# Editing a nanobody against an Aeromonas LysR family regulator

The target was a LysR family transcriptional regulator from Aeromonas, possibly a single domain of it.

Target sequence: MNIARLKNFTEIVKNNFNISATAEKLYTSQPTLSKQMKMLEEELGQALFTRKGKNLAGLTPMGEQVMELARGVVAQVEQIGQLSLGDQLATSGVLRIATTHTMARYKLCRRSLPNSPAATPR

Starting nanobody, numbered sequentially along the chain: QVQLQESGGGLVQAGGSLRLSCAASGNIDIIFLMGWYRQAPGKERELVAGIRIGGRTKYADSVKGRFTISRDNAKNTVYLQMNSLKPEDTAVYYCAVSLGLPSYYDYGSLYWGQGTQVTVSS

In silico complex, binder last:
Amino acid sequence: MNIARLKNFTEIVKNNFNISATAEKLYTSQPTLSKQMKMLEEELGQALFTRKGKNLAGLTPMGEQVMELARGVVAQVEQIGQLSLGDQLATSGVLRIATTHTMARYKLCRRSLPNSPAATPR
Amino acid sequence: QVQLQESGGGLVQAGGSLRLSCAASGNIDIIFLMGWYRQAPGKERELVAGIRIGGRTKYADSVKGRFTISRDNAKNTVYLQMNSLKPEDTAVYYCAVSLGLPSYYDYGSLYWGQGTQVTVSS
Repeated sequence: MNIARLKNFTEIVKNNFNISATAEKLYTSQPTLSKQMKMLEEELGQALFTRKGKNLAGLTPMGEQVMELARGVVAQVEQIGQLSLGDQLATSGVLRIATTHTMARYKLCRRSLPNSPAATPR
Repeated sequence: QVQLQESGGGLVQAGGSLRLSCAASGNIDIIFLMGWYRQAPGKERELVAGIRIGGRTKYADSVKGRFTISRDNAKNTVYLQMNSLKPEDTAVYYCAVSLGLPSYYDYGSLYWGQGTQVTVSS
């Protein structure tokens, strides 16, 4: 499993499945990026993308699961890179906050809709 | 830490169209689920339409064929095109997003917009 291919996979999804635009952003060629995605799908034995005509249209169910996991892998790799920038006040507090809330809600029963979301006061 | 900015609501005559937009900003990487809910006076909030990061959509039966949800992953923005509007579509429309995909099962992770009024006159 190649971390660079997982990163490139996440970038395609973030750029609306536009391989040409993604390749430009990544300073590589469309044929190179397309080949990397084909190799990733072959390695996993399943398609990750859906198509509409010649173009990528979205993700398969496997592609969505891979996107969820790949996002986490890429985030951890980026965090490791940030340690080398001399940030002495490491961002461990931010990670603790996110982890705590996610774990607390992991096994909750389904609710149809919360009545009072706290996202925006008026 | 996610802020949602809704726009596009207003007053329209029956048979008309509106397009709602919701842009997400803040400390976000990837939004796996985006959607629109609505709440009419005296009624519970209901799902109108949802769209997953891979492009799959879900619609309430009452809006199928008239409403189209779409998303732009590069802008973290979700759109709701509402055609053939009826007076019964009158409600406050809320944008909602989920940053994780651990099943549509963890609705406690939803972030909510402030809502935008849609009024359809006969």

All structures and changes in binding described here were predicted by computation, and none was measured.

## Mutant 1: R52K

The edit R52K, in CDR2, was predicted to be neutral relative to the starting design, which was the initial baseline and remained so.

The binder's R52 had lain against the target's E64 and formed a salt bridge with it. Lysine kept the positive charge and the side-chain contact but lost the bridge. The nanobody also shifted, bringing its R56, already paired with E64, into closer contact with that glutamate. This second arginine may have made the bridge from position 52 dispensable.

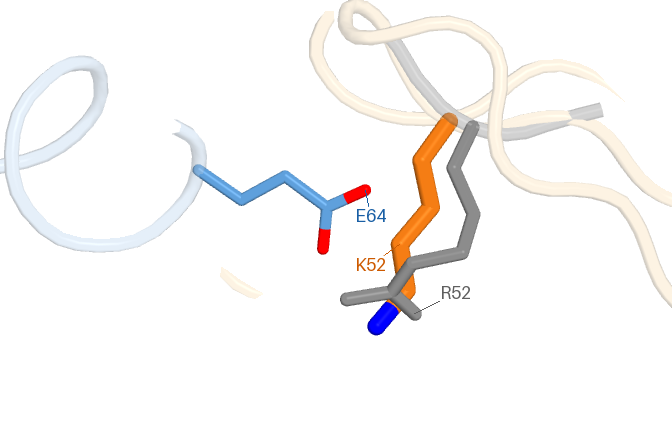
R52K beside the target's E64, with the old side chain in gray, the new one in orange and target residues in blue. Each close-up shows one of several predicted models, with close polar atoms joined by dashes; some don't hold up in repeat predictions, and the text doesn't count them.

## Mutant 2: R56A+D106G

For R56A+D106G, predicted affinity was essentially unchanged, and neither edit was kept.

Alanine at CDR2 position 56 could neither reach the target's E64 nor pair with its charge, so that salt bridge disappeared, and the binder settled in a somewhat different position. Position 106, in CDR3, had no lasting contact with the target as either aspartate or glycine. The bridge from R56 thus appeared expendable while R52 was present, although a compensating effect of D106G could not be excluded.

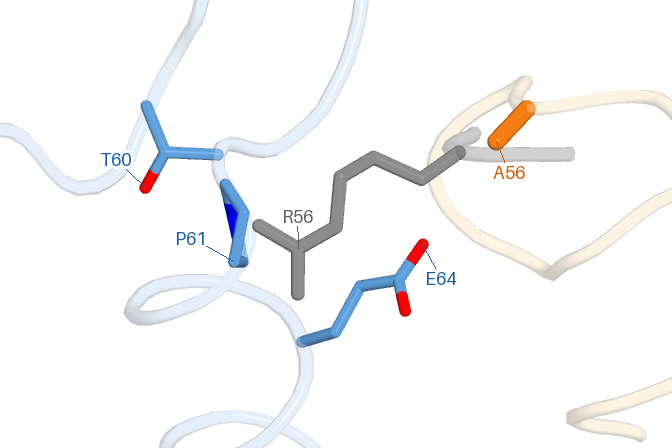
R56A near the target's T60, P61 and E64.

## Mutant 3: G100T+P102S

The paired CDR3 edits G100T+P102S were computed to be favorable, and this mutant became the baseline.

The binder's G100 had only grazed the target's E68 and R71, and T100 grazed E68 alone. Neither proline nor serine at 102 engaged the target consistently. The nanobody did move, however, and the intervening L101 gained contact with the target's Q65. Glycine is unusually flexible and proline unusually constrained, so replacing them may have let the loop present L101 differently. The gain could not be assigned to either edit separately.

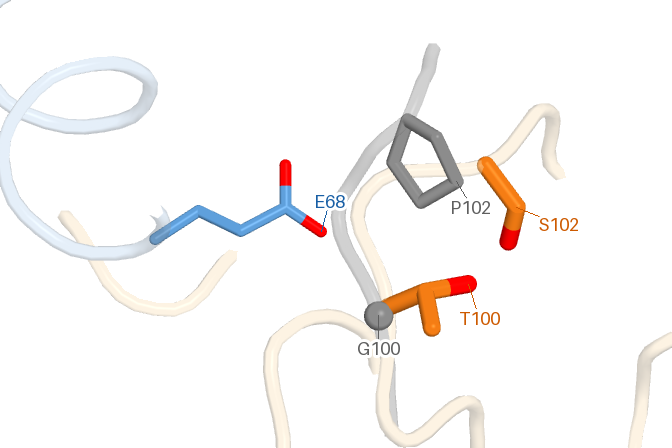
G100T+P102S near the target's E68, with the old binder superimposed on the new pose.

## Mutant 4: I30F+G54A

I30F+G54A was predicted to be strongly deleterious and was discarded.

In the baseline, I30 of CDR1 rested against the target's K14, M67 and R71, while G54 of CDR2 made a backbone-to-backbone hydrogen bond with the target's L59. The mutant could not be placed reliably on the target, leaving no new contacts to interpret. Both edits added bulk: a ring at 30, and a methyl group where the two backbones approached closely. This mutant alone could not show which mattered.

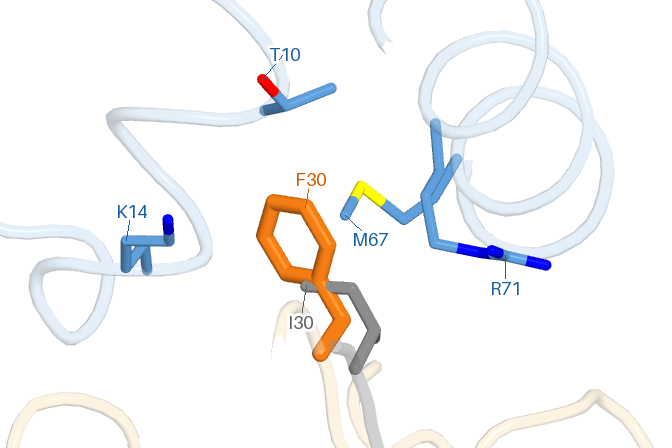
I30F with the target's T10, K14, M67 and R71.

## Mutant 5: F32Q

With F32Q, in CDR1, predicted affinity decreased, so the baseline retained phenylalanine.

The binder's F32 had covered the target's M67, E68 and R71, all on one helix. Glutamine exchanged this broad contact for a hydrogen bond to E68. The binder's L101 also lost its contacts with E64 and Q65 and its backbone hydrogen bond to E68. Although glutamate and arginine have charged tips, their carbon stems offer nonpolar surface. The ring probably suited that surface, and helped support CDR3, better than a flexible amide did.

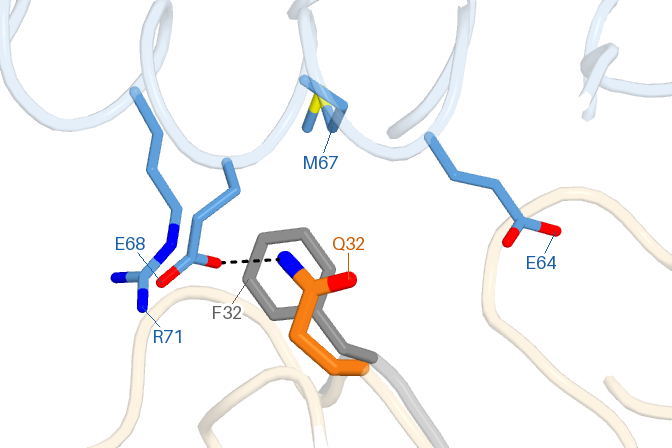
F32Q with the target's E64, M67, E68 and R71.

## Mutant 6: L101R

The predicted effect of L101R, in CDR3, was positive, and the edit was carried into a new baseline.

Leucine had lain along the target's E64, Q65 and E68, with its backbone hydrogen-bonded to E68. Arginine preserved the contacts with Q65 and E68 and the backbone bond, gave up the contact with E64 in this model, and added a salt bridge to E68. It plausibly suited this acidic patch because its long stem could do much of leucine's work while its tip supplied a complementary charge.

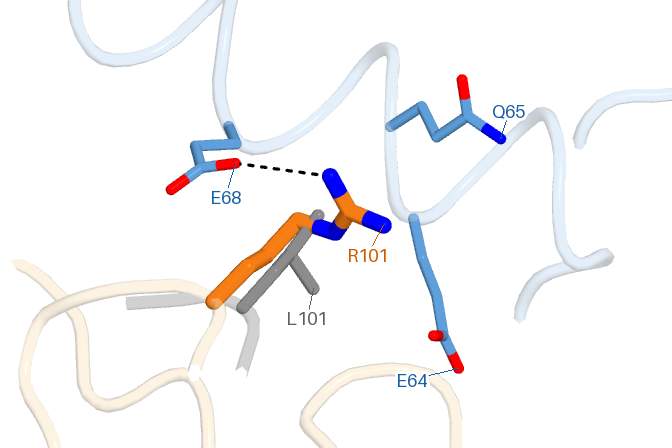
L101R with the target's E64, Q65 and E68.

## Mutant 7: F32Y

F32Y was predicted to be harmless but no improvement, and it was not adopted.

Tyrosine stayed against the target's E68 but lacked phenylalanine's contacts with M67 and R71. The salt bridge between the binder's D29 and the target's K14 was lost as well. These losses did not explain the unchanged outcome. Still, the comparison with glutamine suggested that an aromatic ring at 32 mattered more than its exact set of neighbors.

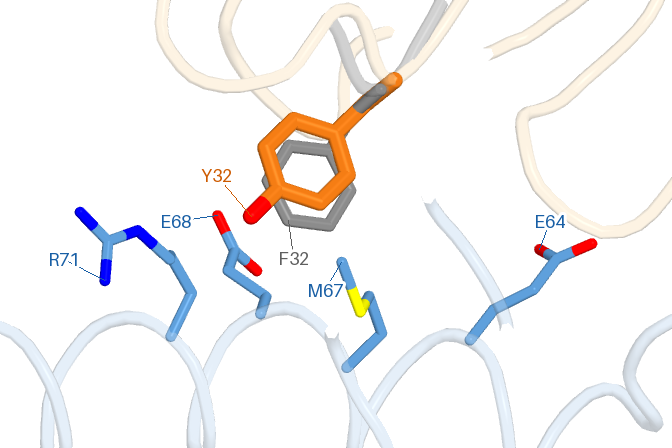
F32Y with the target's E64, M67, E68 and R71.

## Mutant 8: R52P+R56H

R52P+R56H was computed to be unfavorable, leaving the baseline as it was.

By this stage the binder's R52 only brushed the target's E64, and proline did the same. Histidine at 56 lost the salt bridge to E64 and merely skimmed L59. Nearby, the binder's I53 left M67 for E64, while the backbones of G54 and I30 gained hydrogen bonds to the target's E64 and R71, respectively.

Unlike mutants 1 and 2, this one had no fully charged side chain at either 52 or 56, which may have left E64 poorly complemented. Proline could also have distorted CDR2, and the two explanations could not be separated.

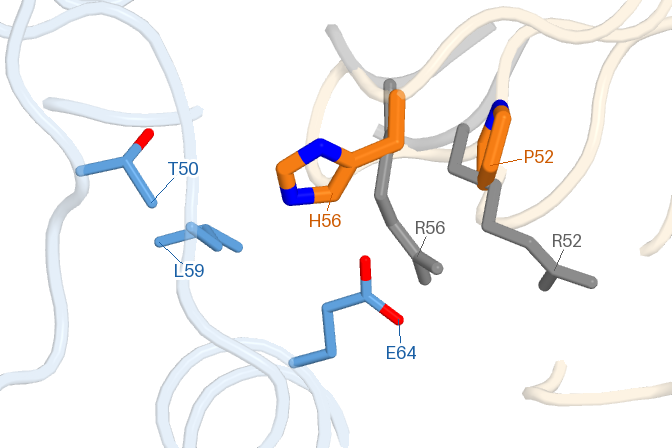
R52P+R56H with the target's T50, L59 and E64, the old binder overlaid on the new pose.

## Mutant 9: I30L+I53V

The conservative pair I30L+I53V had a neutral predicted effect and was not carried forward.

Leucine at 30 kept isoleucine's contacts with the target's K14 and M67, but met R71 through a backbone hydrogen bond instead. The backbone of the binder's L99 also bonded to R71. In CDR2, I53 had nestled against the target's V13 and M67, whereas valine, one carbon smaller, made only glancing contact with V13, F17, L59 and E64. Gains around R71 may have offset the looser fit at 53.

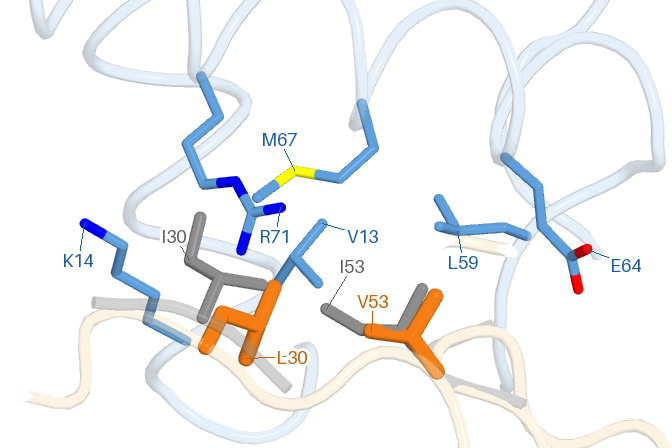
I30L+I53V with the target's V13, K14, L59, E64, M67 and R71.

## Mutant 10: D29L

Predicted affinity decreased sharply with D29L, in CDR1, and the edit was rejected.

The binder's D29 had formed a salt bridge with the target's K14 and lain against R71. With leucine there, no dependable model of the complex emerged. Leucine is similar to aspartate in shape but nonpolar, so the likely problem was the loss of a negative charge between two basic residues. The K14 bridge alone was an insufficient explanation, since mutant 7 had lost it without a predicted cost.

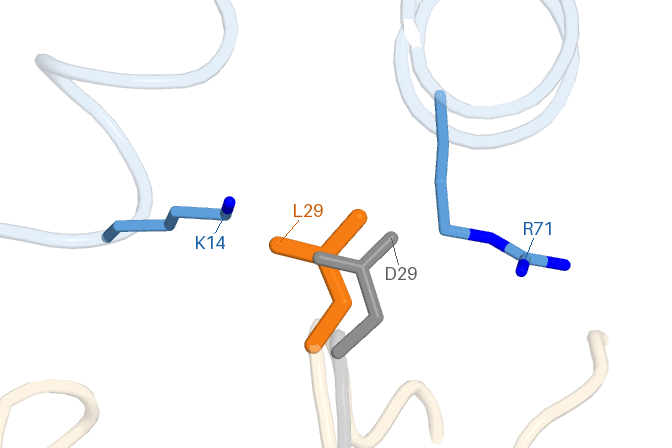
D29L near the target's K14 and R71, with the mutant superimposed on the earlier design's pose.

## Mutant 11: I30F

On its own, I30F was predicted to be beneficial, and it joined the baseline.

Phenylalanine retained isoleucine's contacts with the target's K14, M67 and R71 and extended to T10, probably filling the space between the helices more completely. The backbone of the binder's L99 gained a hydrogen bond to R71. The binder's D29 gave up its salt bridge with K14 and now paired with R71.

This result cast suspicion on G54A as the cause of the predicted loss in mutant 4. That remained an inference, because G54A was never tested alone and the baseline had since acquired R101.

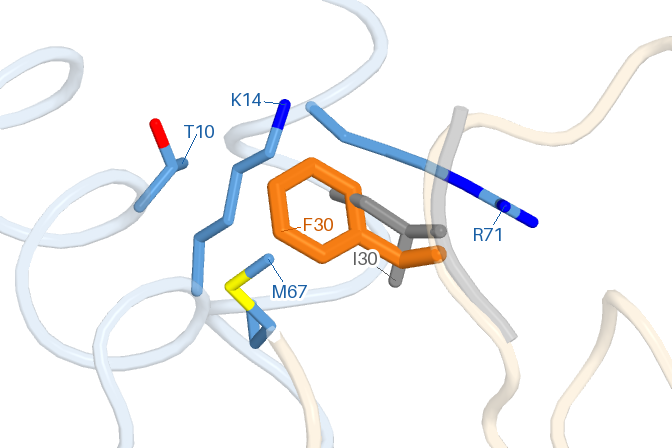
I30F with the target's T10, K14, M67 and R71.

## Mutant 12: D29Y+F30Y

D29Y+F30Y had a strongly negative predicted effect, and both edits were dropped.

Tyrosine at 29 still lay against the target's R71 but could not form aspartate's salt bridge. Tyrosine at 30 kept M67 and R71 while losing T10 and K14. Farther away, the binder's R52 regained its bridge to E64, and R101 lost contact with Q65. Removing the charge at 29 and bringing a hydroxyl into a largely nonpolar contact at 30 could each have contributed.

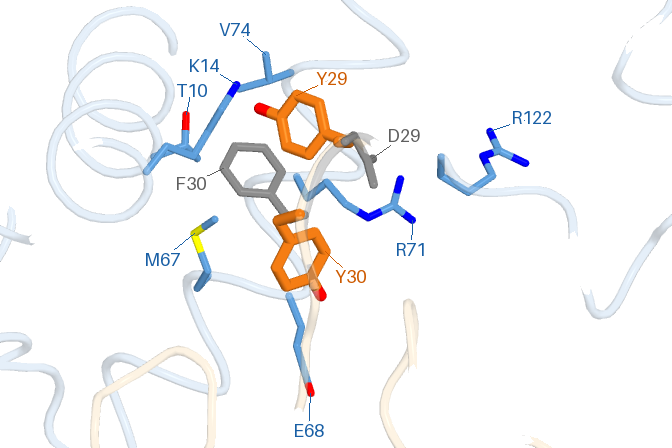
D29Y+F30Y with target residues including T10, K14, M67, E68 and R71, the old binder superimposed on the new pose.

## Mutant 13: D29E+F30H

The combination D29E+F30H was computed to be highly unfavorable, so the baseline stood.

Glutamate preserved the negative charge at 29, yet lost the salt bridge and side-chain contact with the target's R71 and only grazed K14. Histidine at 30, like tyrosine, held M67 and R71 but not T10 or K14. Keeping an acid and a ring was therefore not enough. Aspartate's shorter reach, phenylalanine's nonpolar surface, or both may have been needed.

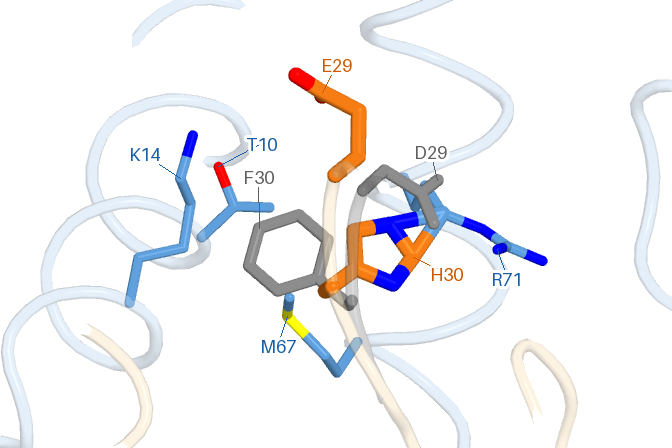
D29E+F30H with the target's T10, K14, M67 and R71.

## Mutant 14: T100K

T100K, in CDR3, was predicted to be harmful, and threonine was retained.

Both threonine and lysine made only marginal contact with the target's E68 and R71, so the contacts did not account for the decline. Lysine formed no salt bridge with E68, and its charge may have been unwelcome near the target's R71 and the binder's own R101.

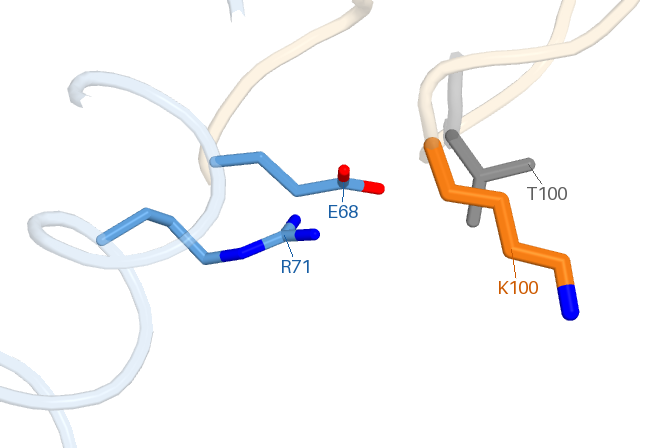
T100K near the target's E68 and R71.

## Mutant 15: I53V

With I53V alone, predicted affinity decreased markedly, and the edit was not kept.

Isoleucine had fitted against the target's V13 and M67, but valine lay against L59 and E64 instead. The binder's F30 traded T10 for V13, and the backbone of L99 lost its hydrogen bond to R71. The smaller side chain may have left room that drew the ring out of position. Because I53V had been tolerated alongside L30 in mutant 9, its cost appeared to depend on the residue at 30.

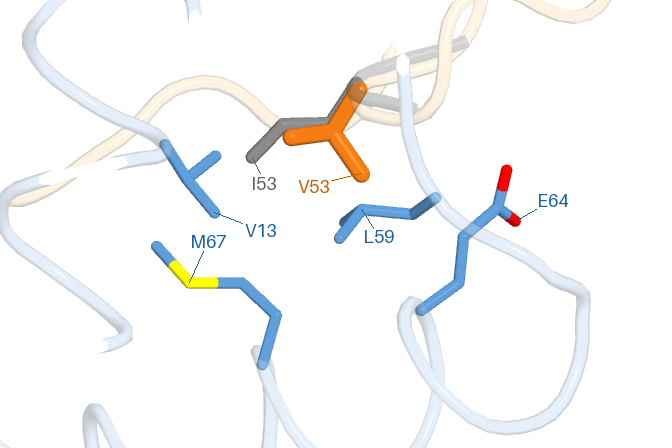
I53V with the target's V13, L59, E64 and M67.

## The final design and the target's preferences

The best design overall was mutant 11, carrying I30F+G100T+L101R+P102S. Its predicted binding was far better than that of the starting nanobody, and its interface was modelled with confidence.

Final sequence: QVQLQESGGGLVQAGGSLRLSCAASGNIDFIFLMGWYRQAPGKERELVAGIRIGGRTKYADSVKGRFTISRDNAKNTVYLQMNSLKPEDTAVYYCAVSLTRSSYYDYGSLYWGQGTQVTVSS

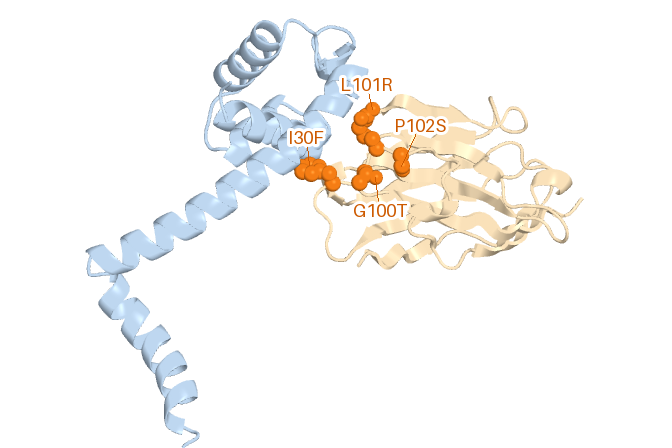
The final complex, with the target in pale blue, the binder in pale orange and side chains that differ from the start as orange spheres.

The predictions favored a nonpolar core around the target's M67. This meant phenylalanine at binder position 30, reaching T10 and K14, isoleucine at 53 against V13, and an aromatic ring at 32 beside E68. Around the core they favored complementary charges: aspartate at 29 by the target's R71, arginine at 101 by E68, and probably a positive residue at 52 or 56 near E64. T100 and S102 were favored as a pair, perhaps for their effect on loop shape.

Backbone hydrogen bonds from the binder's G54 to L59 and from L99 to R71 also supported the modelled interface. So did framework residues D72, N73 and A74, which bonded to the target's V13, K14 and N16 but were never edited.

The predictions argued against replacing D29, putting glutamine at 32 or lysine at 100, and shortening I53 beside F30. On the less certain evidence of paired edits, they also disfavored polar rings at 30, a side chain at 54, and the removal of both positive charges facing E64.